The target is a cold shock domain-containing protein from Sphingomonadales, or possibly one domain of it. Its binding site is a largely aromatic face of β-strands and neighboring loops.

Target sequence: MAHGSILWFDSARGFGFIRPDMGPKDVFMHASALVDGEADPLEPGVKVEFELVQAGDGRLTAQHVLLLEKPQGRKRAARR

Starting nanobody (VHH): QLQLVESGGGLVQAGGSMRLSCAASGTGDIIEMGWHRQAPGKQRELVAKIIRDIPSYDDSVKGRFTISRDNTKNTVYLQMNSLKVEDTAVYYCAATVWDGTLRDYWGQGTQVTVSS

Structure prediction before any mutation:
């Protein structure tokens, strides 16, 4: 499992990118890769855990993306 | 920096089949390719798209149209079966590229005419 944060996600288009904690390239994420399919917004900076998959053409894709910080309004800090 | 060239349109009888092609040339990481259409007097609407290798379709074409991508990933196809007069439209290829910013590109369009 890898860790990173949401770089951006466009819910209307159904995809976005993760900035990994380790590694040279941002990782593509399709909406179908989200665990549980939560309706919560995927705002920039939200921490995630994911499986990193490399396609045969070298492109990086995230699978089984899990949000580590839920935007529930409890203790959610200002944007970082 | 990306050019899209559509081909394959034309005249076809209702119930027939037609295959559209869209070849992309240029640079950038193509995230999504797809087809939109605009019928006379109507707004342009999404028909089908493929995000990496994941297809999706407008409900009006499910089961009749198939979007696919070749192994070079620079060309997308729309196989249109069981065509109806209502499918008559200009079909536009579209692509989305990520290179630090999102950029959308459109082809010039190809006419599809379904006659009864």
């Amino acid at each position: 499992m890898a860790h990173g944060s949401i770089l951006w996600f466009d819910s209307a288009r159904g995809f976005g990118f993760i900035r990994p904690d380790m590694g040279p390239k941002d990782v593509f994420m399709h909406a179908s890769a989200l665990v549980d399919g939560e309706a919560d917004p995927l705002e920039p900076g939200v921490k995630v855990e994911f499986e990193l998959v490399q396609a045969g053409d070298g492109r990086l894709t995230a699978q089984h993306v899990l949000l580590l910080e839920k935007p529930q309004g409890r203790k959610r800090a200002a944007r970082r | 920096q990306l050019q899209l060239v559509e081909s394959g349109g034309g005249l076809v009888q209702a119930g027939g089949s037609m295959r559209l092609s869209c070849a992309a040339s240029g640079t950038g990481d193509i995230i999504e390719m797809g087809w939109h259409r605009q019928a006379p007097g109507k707004q342009r609407e999404l028909v089908a798209k493929i995000i990496r290798d994941i297809p999706s379709y407008d409900d009006s074409v499910k089961g009749r149209f198939t979007i696919s991508r070749d192994n070079t990933k620079n060309t997308v196809y729309l196989q249109m079966n069981s065509l109806k007069v209502e499918d008559t439209a200009v079909y536009y290829c579209a692509a989305t590229v990520w290179d630090g910013t999102l950029r959308d590109y459109w082809g010039q369009g190809t006419q599809v005419t379904v006659s009864s």

The target's strands supply W8, F15, F17, F28, H30 and R59, and its loops add R13 and D26. Numbering is sequential along each chain, not by an antibody scheme, and every swap is in the binder. All structures and binding outcomes here are computed, not measured. Each mutant is compared with the reference, the best design so far.

## Mutant 1: I31V

Q: I31 in CDR1 rests against the target's F15, F17 and F28. Does I31V do anything to binding?

A: Not really, it is predicted to be neutral, and the reference stays. Valine reaches the same rings, so isoleucine's extra carbon seems to add little.

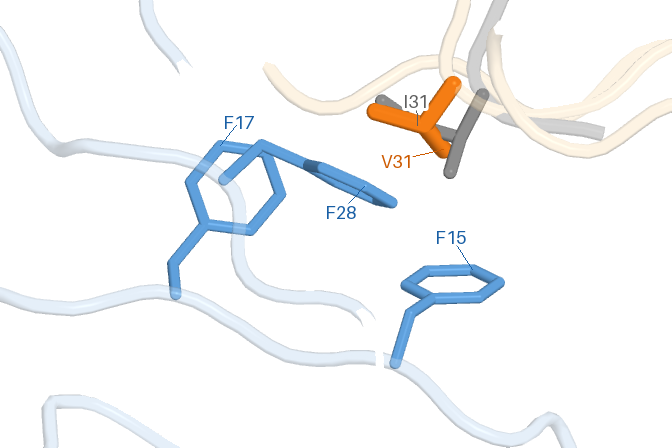
I31V beside target F15, F17 and F28, with the old side chain gray, the new one orange and target residues blue. Only one of the repeated predictions is pictured each time, with dashes for its possible hydrogen bonds; the discussion ignores those that don't recur across predictions.

## Mutant 2: I30E

Q: I30 in CDR1 makes a backbone hydrogen bond to target R59. Does binding rise after I30E?

A: No, predicted binding stays flat, and I30 remains. Glutamate forms a salt bridge with R59, and binder T96 settles against target R13. The cost of stripping water from the charges may cancel the gain.

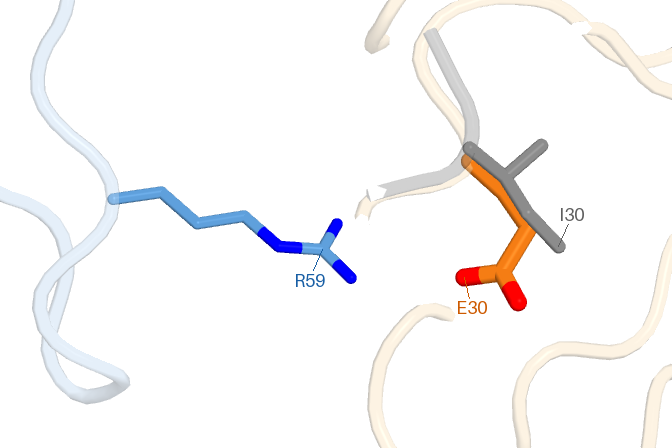
I30E beside target R59.

## Mutant 3: I31W and I51V

Q: I31 touches target F15, F17 and F28, while I51 in CDR2 touches F15, F28 and H30. Would adopting I31W with I51V improve the design?

A: Yes, an improvement is predicted, and this becomes the reference. W31 meets target F17, F28, R59 and T61, while V51 keeps isoleucine's partners. Binder E32 gains a salt bridge to target R13, binder W98 hydrogen-bonds to target D26, and binder R52 no longer crowds the like-charged R59. The broad indole may reseat the loops, but neither swap can be credited alone.

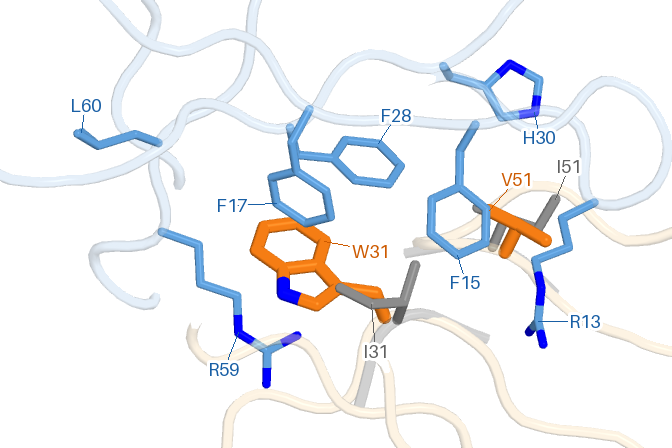
I31W and I51V among target R13, F15, F17, F28, H30 and R59.

## Mutant 4: I30W and E32D

Q: In CDR1, I30 has its backbone bond to target R59, and E32 pairs with target R13 and touches F15. Does I30W with E32D represent an improvement?

A: No, a predicted regression, so both are dropped. The backbone bond survives and a few contacts appear elsewhere, but D32 touches F15 without the salt bridge. Aspartate is probably too short to reach R13, though W30 may also contribute.

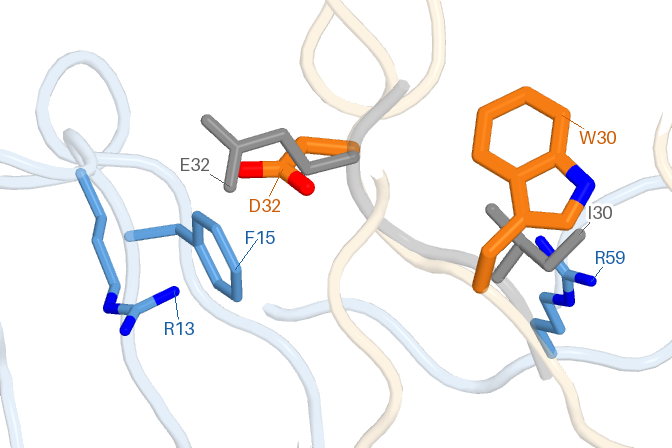
E32D and I30W with target R13, F15 and R59.

## Mutant 5: D53E and V97T

Q: Neither D53 in CDR2 nor V97 in CDR3 has a lasting contact with the target. Does D53E with V97T affect binding at all?

A: Yes, it strengthens predicted binding, and both swaps enter the reference. Neither new residue steadily touches the target, although binder D29 now also leans on target R59. The contacts do not really explain the gain.

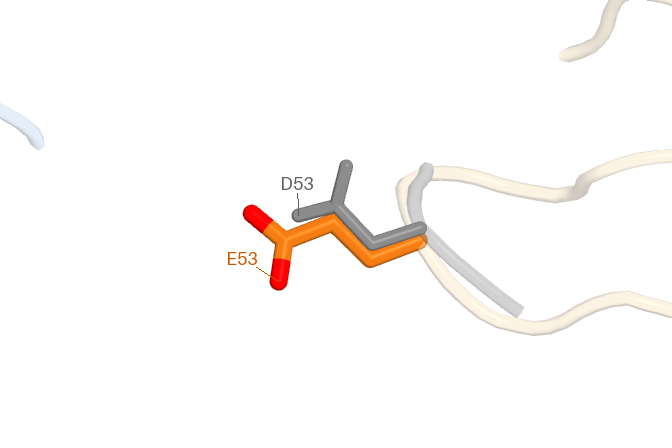
D53E, with no target residue near enough to draw.

## Mutant 6: D29N and I54P

Q: D29 in CDR1 forms a salt bridge with target R59, and I54 in CDR2 lies against target H30. Does binding rise after D29N with I54P?

A: No, predicted binding falls steeply, and the reference stands. No reliable complex emerges. Asparagine removes a charge and proline may distort CDR2, so either could be responsible.

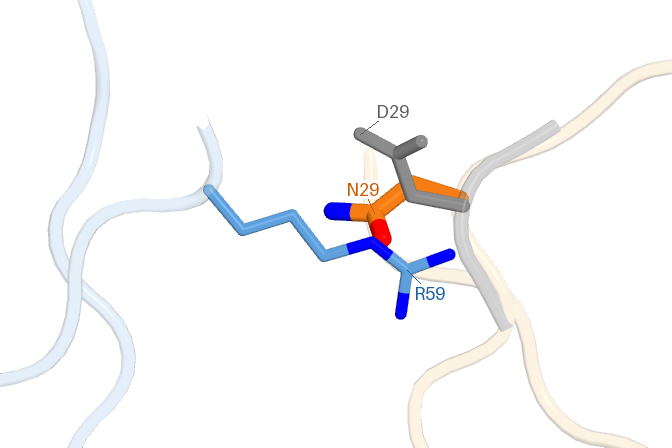
D29N near target R59, laid onto the reference's pose.

## Mutant 7: E32D

Q: Binder E32 pairs with target R13 and touches F15. Would E32D alone improve on the reference?

A: No, it is a large predicted setback, and E32 stays. The binder can no longer be placed with confidence. Since the charge is unchanged, glutamate's extra reach probably matters, as the lost salt bridge in mutant 4 suggests.

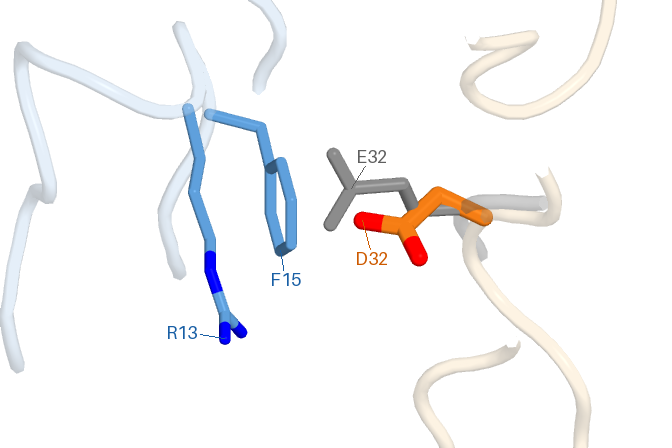
E32D beside target R13 and F15.

## Mutant 8: W31F and L102Y

Q: W31 touches target F17, F28 and R59, and L102 in CDR3 touches target W8 and R13. Is W31F with L102Y an improvement?

A: No, a severe regression is predicted, and neither is kept. The binding mode becomes uncertain. A smaller ring at 31 may leave a gap, or the rigid tyrosine may crowd leucine's spot.

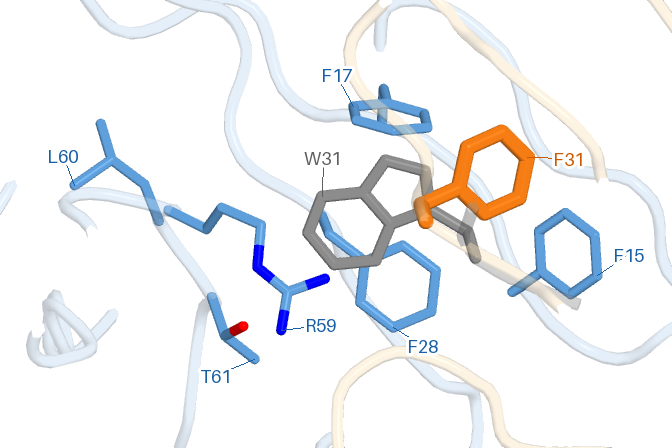
W31F among target F15, F17, F28, R59 and T61.

## Mutant 9: I54W and W98P

Q: I54 meets target H30, while W98 in CDR3 lies against target W8 and F17 and hydrogen-bonds to D26. Does I54W with W98P change binding?

A: Yes, it greatly weakens predicted binding, and the pair is discarded. There is no dependable structure to inspect. Proline lacks the indole's surface and hydrogen-bond donor, a plausible cause, though added bulk at 54 could hurt too.

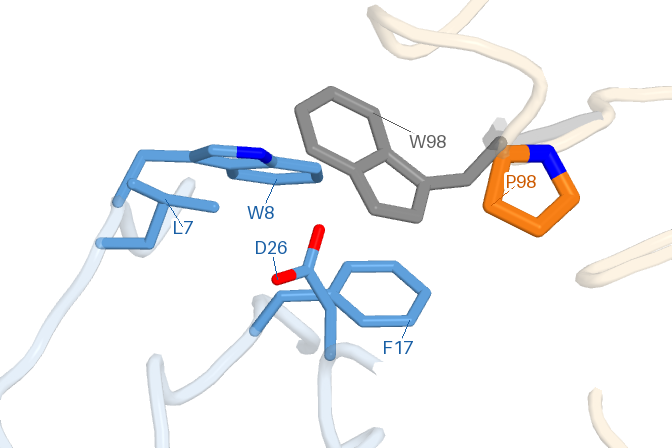
W98P laid onto the reference's pose, with target L7, W8, F17 and D26.

## Mutant 10: I30D and L102D

Q: I30 makes a backbone bond to target R59, and L102 covers target W8 and R13. Does binding rise after I30D with L102D?

A: No, it is predicted to fall sharply, leaving the reference unchanged. The complex has no convincing arrangement. Although both positions lie near arginines, a carboxylate probably substitutes poorly for leucine against W8. The share due to I30D is unknown.

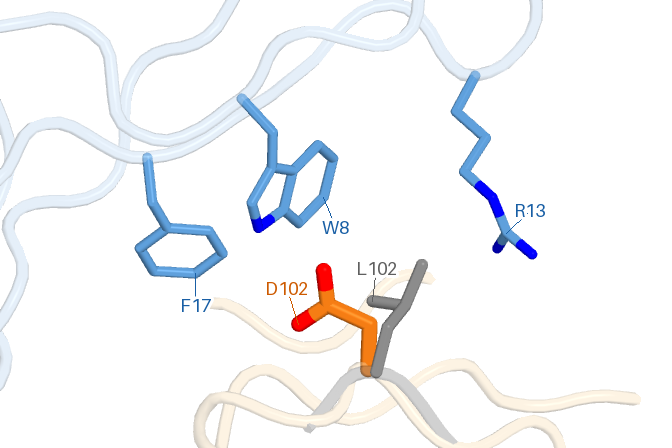
L102D laid onto the reference's pose, with target W8, R13 and F17.

## Mutant 11: W31I and R52G

Q: W31 contacts target F17, F28 and R59, and R52 in CDR2 contacts F28. Would switching to W31I with R52G improve the design?

A: No, it is predicted to be a lateral change and is not adopted. I31 returns to target F15, F17 and F28, G52 only grazes F28, and binder W98 loses its bond to target D26. Removing a positive charge near target R59 may offset the loss of tryptophan.

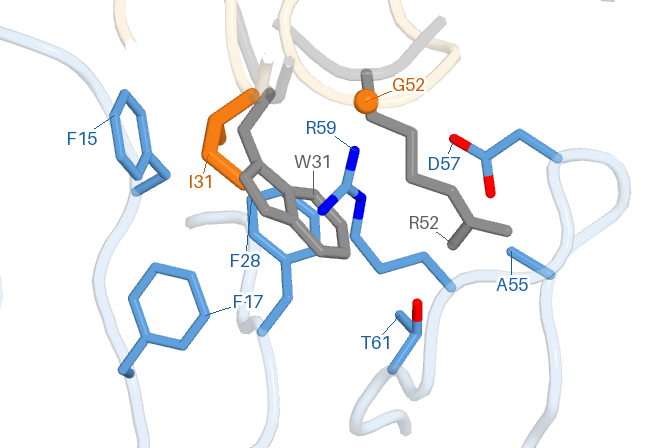
W31I and R52G with target F15, F17, F28, D57 and R59.

## Mutant 12: V51E

Q: V51 in CDR2 nestles against target F15, F28 and H30. Does V51E represent an improvement?

A: No, a large predicted regression, so valine stays. The binder finds no well-defined position. Isoleucine and valine both fit here, which suggests the trouble is burying a charge among aromatic rings.

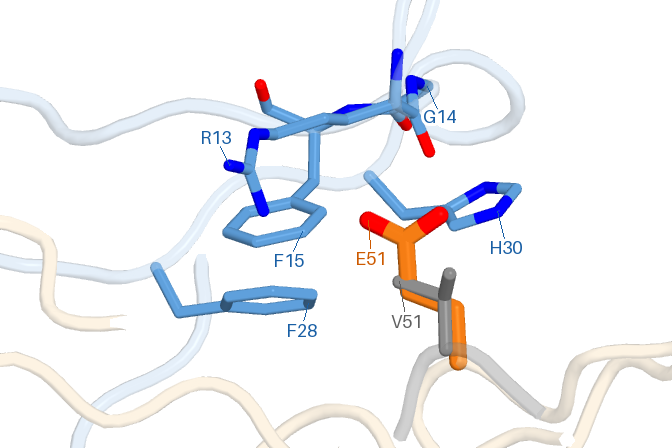
V51E laid onto the reference's pose, with target R13, F15, F28 and H30.

## Mutant 13: W31I and D104E

Q: W31 lies on target F17, F28 and R59, and D104 in CDR3 forms a salt bridge with target R13. Does W31I with D104E do anything to binding?

A: Yes, it weakens modelled binding greatly, and the reference holds. I31 meets the three phenylalanines and E104 keeps the bridge. However, binder E32, W98 and L102 lose, respectively, contact with target F15, the bond to D26 and contact with R13. The longer acid may shift CDR3, compounding the loss of the indole.

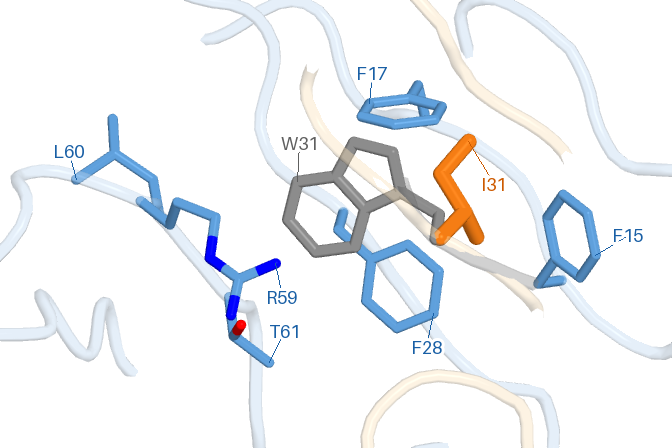
W31I among target F15, F17, F28, R59 and T61.

## Mutant 14: W31V and R52F

Q: Binder W31 and R52 share target F28, and W31 also reaches F17 and R59. Does binding rise after W31V with R52F?

A: No, computed binding falls a long way, and both are dropped. F52 spreads over target F28, A55, R59 and T61, and V31 touches the three phenylalanines. Binder D29 stops leaning on R59, and W98 loses its bond to target D26. Shrinking position 31 may cost more than the new ring offers, but the effects are not separated.

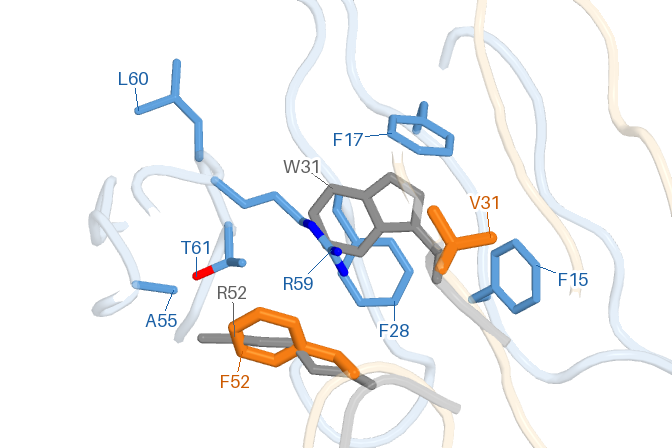
R52F and W31V with target F15, F17, F28, A55, R59 and T61.

## Mutant 15: W31I and R103K

Q: W31 touches target F17, F28 and R59, whereas R103 in CDR3 has no consistent target partner. Would W31I with R103K improve on the reference?

A: No, a setback is predicted, and neither is kept. I31 contacts the three phenylalanines, K103 stays unengaged, and binder W98 again loses its bond to target D26. That recurring loss suggests W31 helps seat the binder, though R103K may have an indirect effect.

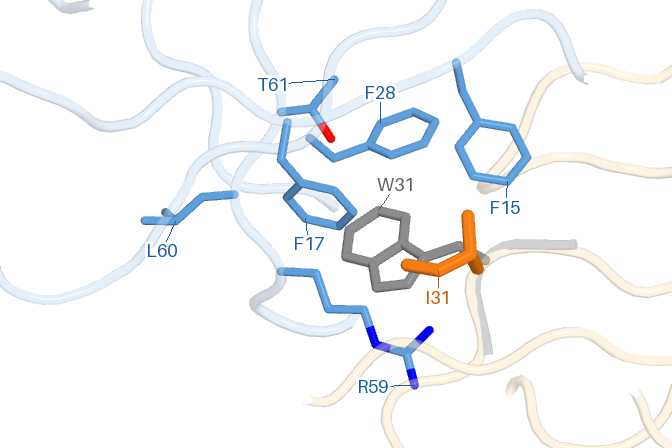
W31I beside target F15, F17, F28, R59 and T61.

## Mutant 16: R52W

Q: R52 in CDR2 touches only target F28. Does R52W represent an improvement?

A: Yes, a predicted improvement, and it becomes the reference. W52 keeps F28 and adds target A55, R59 and T61. A broad, neutral ring probably suits this patch better than a positive charge near R59. F52 reaches the same residues in mutant 14, where the accompanying W31V may mask any benefit.

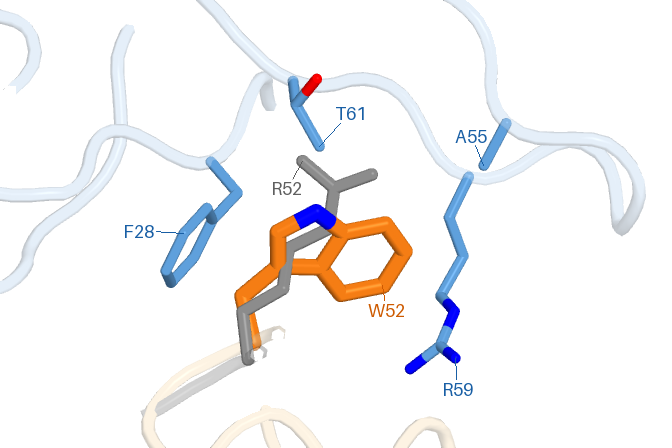
R52W with target F28, A55, R59 and T61.

## Mutant 17: W52Q and D104E

Q: W52 covers target F28, A55, R59 and T61, and D104 pairs with target R13. Does W52Q with D104E affect binding?

A: Yes, it weakens predicted binding, so the reference stays. Q52 retains only F28, while E104 keeps the salt bridge. Lost ring surface is a likely cause, but D104E also appears in mutant 13 and may share the blame.

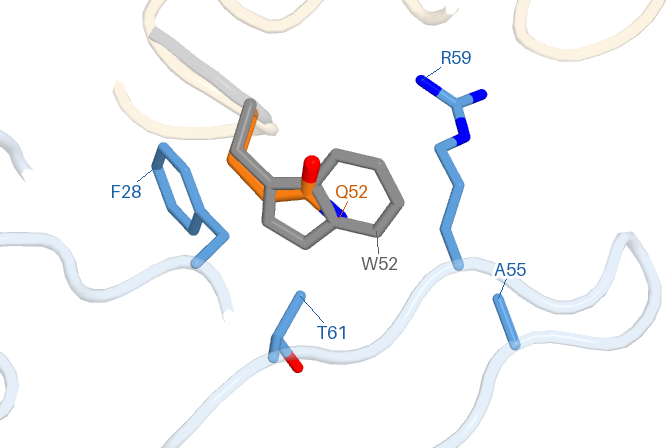
W52Q with target F28, A55, R59 and T61.

## Mutant 18: L102M

Q: L102 in CDR3 now sits against target W8, R13 and F15. Does binding rise after L102M?

A: No, it is predicted to fall, and leucine stays. Methionine keeps W8 and R13 but loses F15. Leucine's branched shape seems to fill this space better than a flexible, unbranched chain.

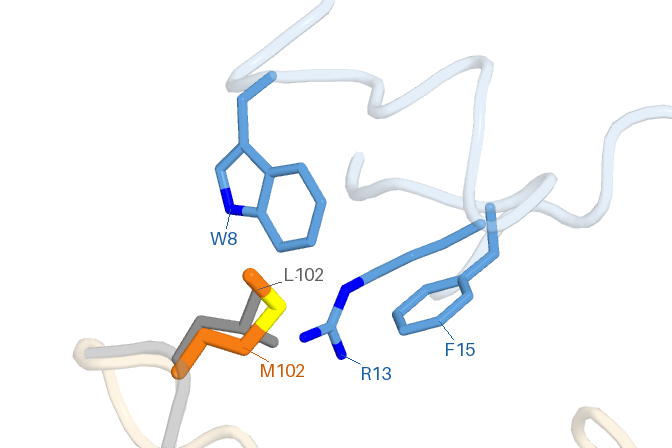
L102M with target W8, R13 and F15.

## What this target wants

The best design is mutant 16, which carries I31W, I51V, R52W, D53E and V97T. It is predicted to bind far better than the start, with a confidently modelled interface.

Final sequence: QLQLVESGGGLVQAGGSMRLSCAASGTGDIWEMGWHRQAPGKQRELVAKIVWEIPSYDDSVKGRFTISRDNTKNTVYLQMNSLKVEDTAVYYCAATTWDGTLRDYWGQGTQVTVSS

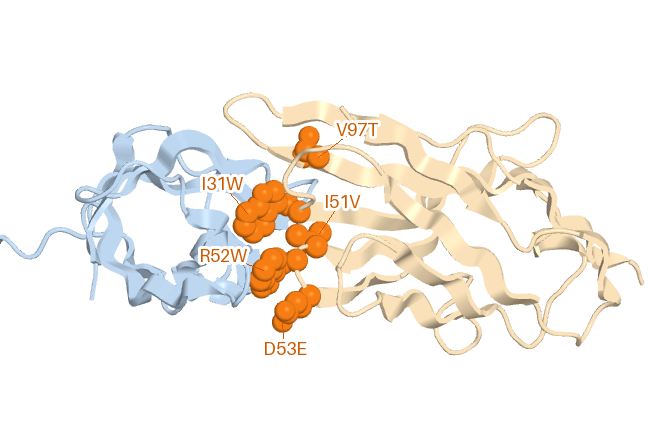
The final complex, with the target pale blue, the binder pale orange and side chains that differ from the start as orange spheres.

The predictions favor broad hydrophobic cover of the target's aromatic face. Binder W31 and W52 share target F28, R59 and T61, while binder W98 covers target L7, W8 and F17 and bonds to D26. Branched aliphatic residues fill in around them: valine or isoleucine at 51 against target F15, F28 and H30, and leucine at 102 against target W8, R13 and F15.

They also favor well-placed polar partners for the target's arginines. R13 pairs with binder E32 and D104 and hydrogen-bonds with T96 and K49, while R59 meets binder D29 and has a backbone bond with I30. Binder E53 and T97 help as a pair, for no clear reason.

Single swaps argue against shortening the acid at 32, putting an acid at 51 or using methionine at 102. Paired swaps argue, less directly, against shrinking W31 or W52, lengthening D104, placing aspartate at 102 or introducing proline at contact positions in the loops.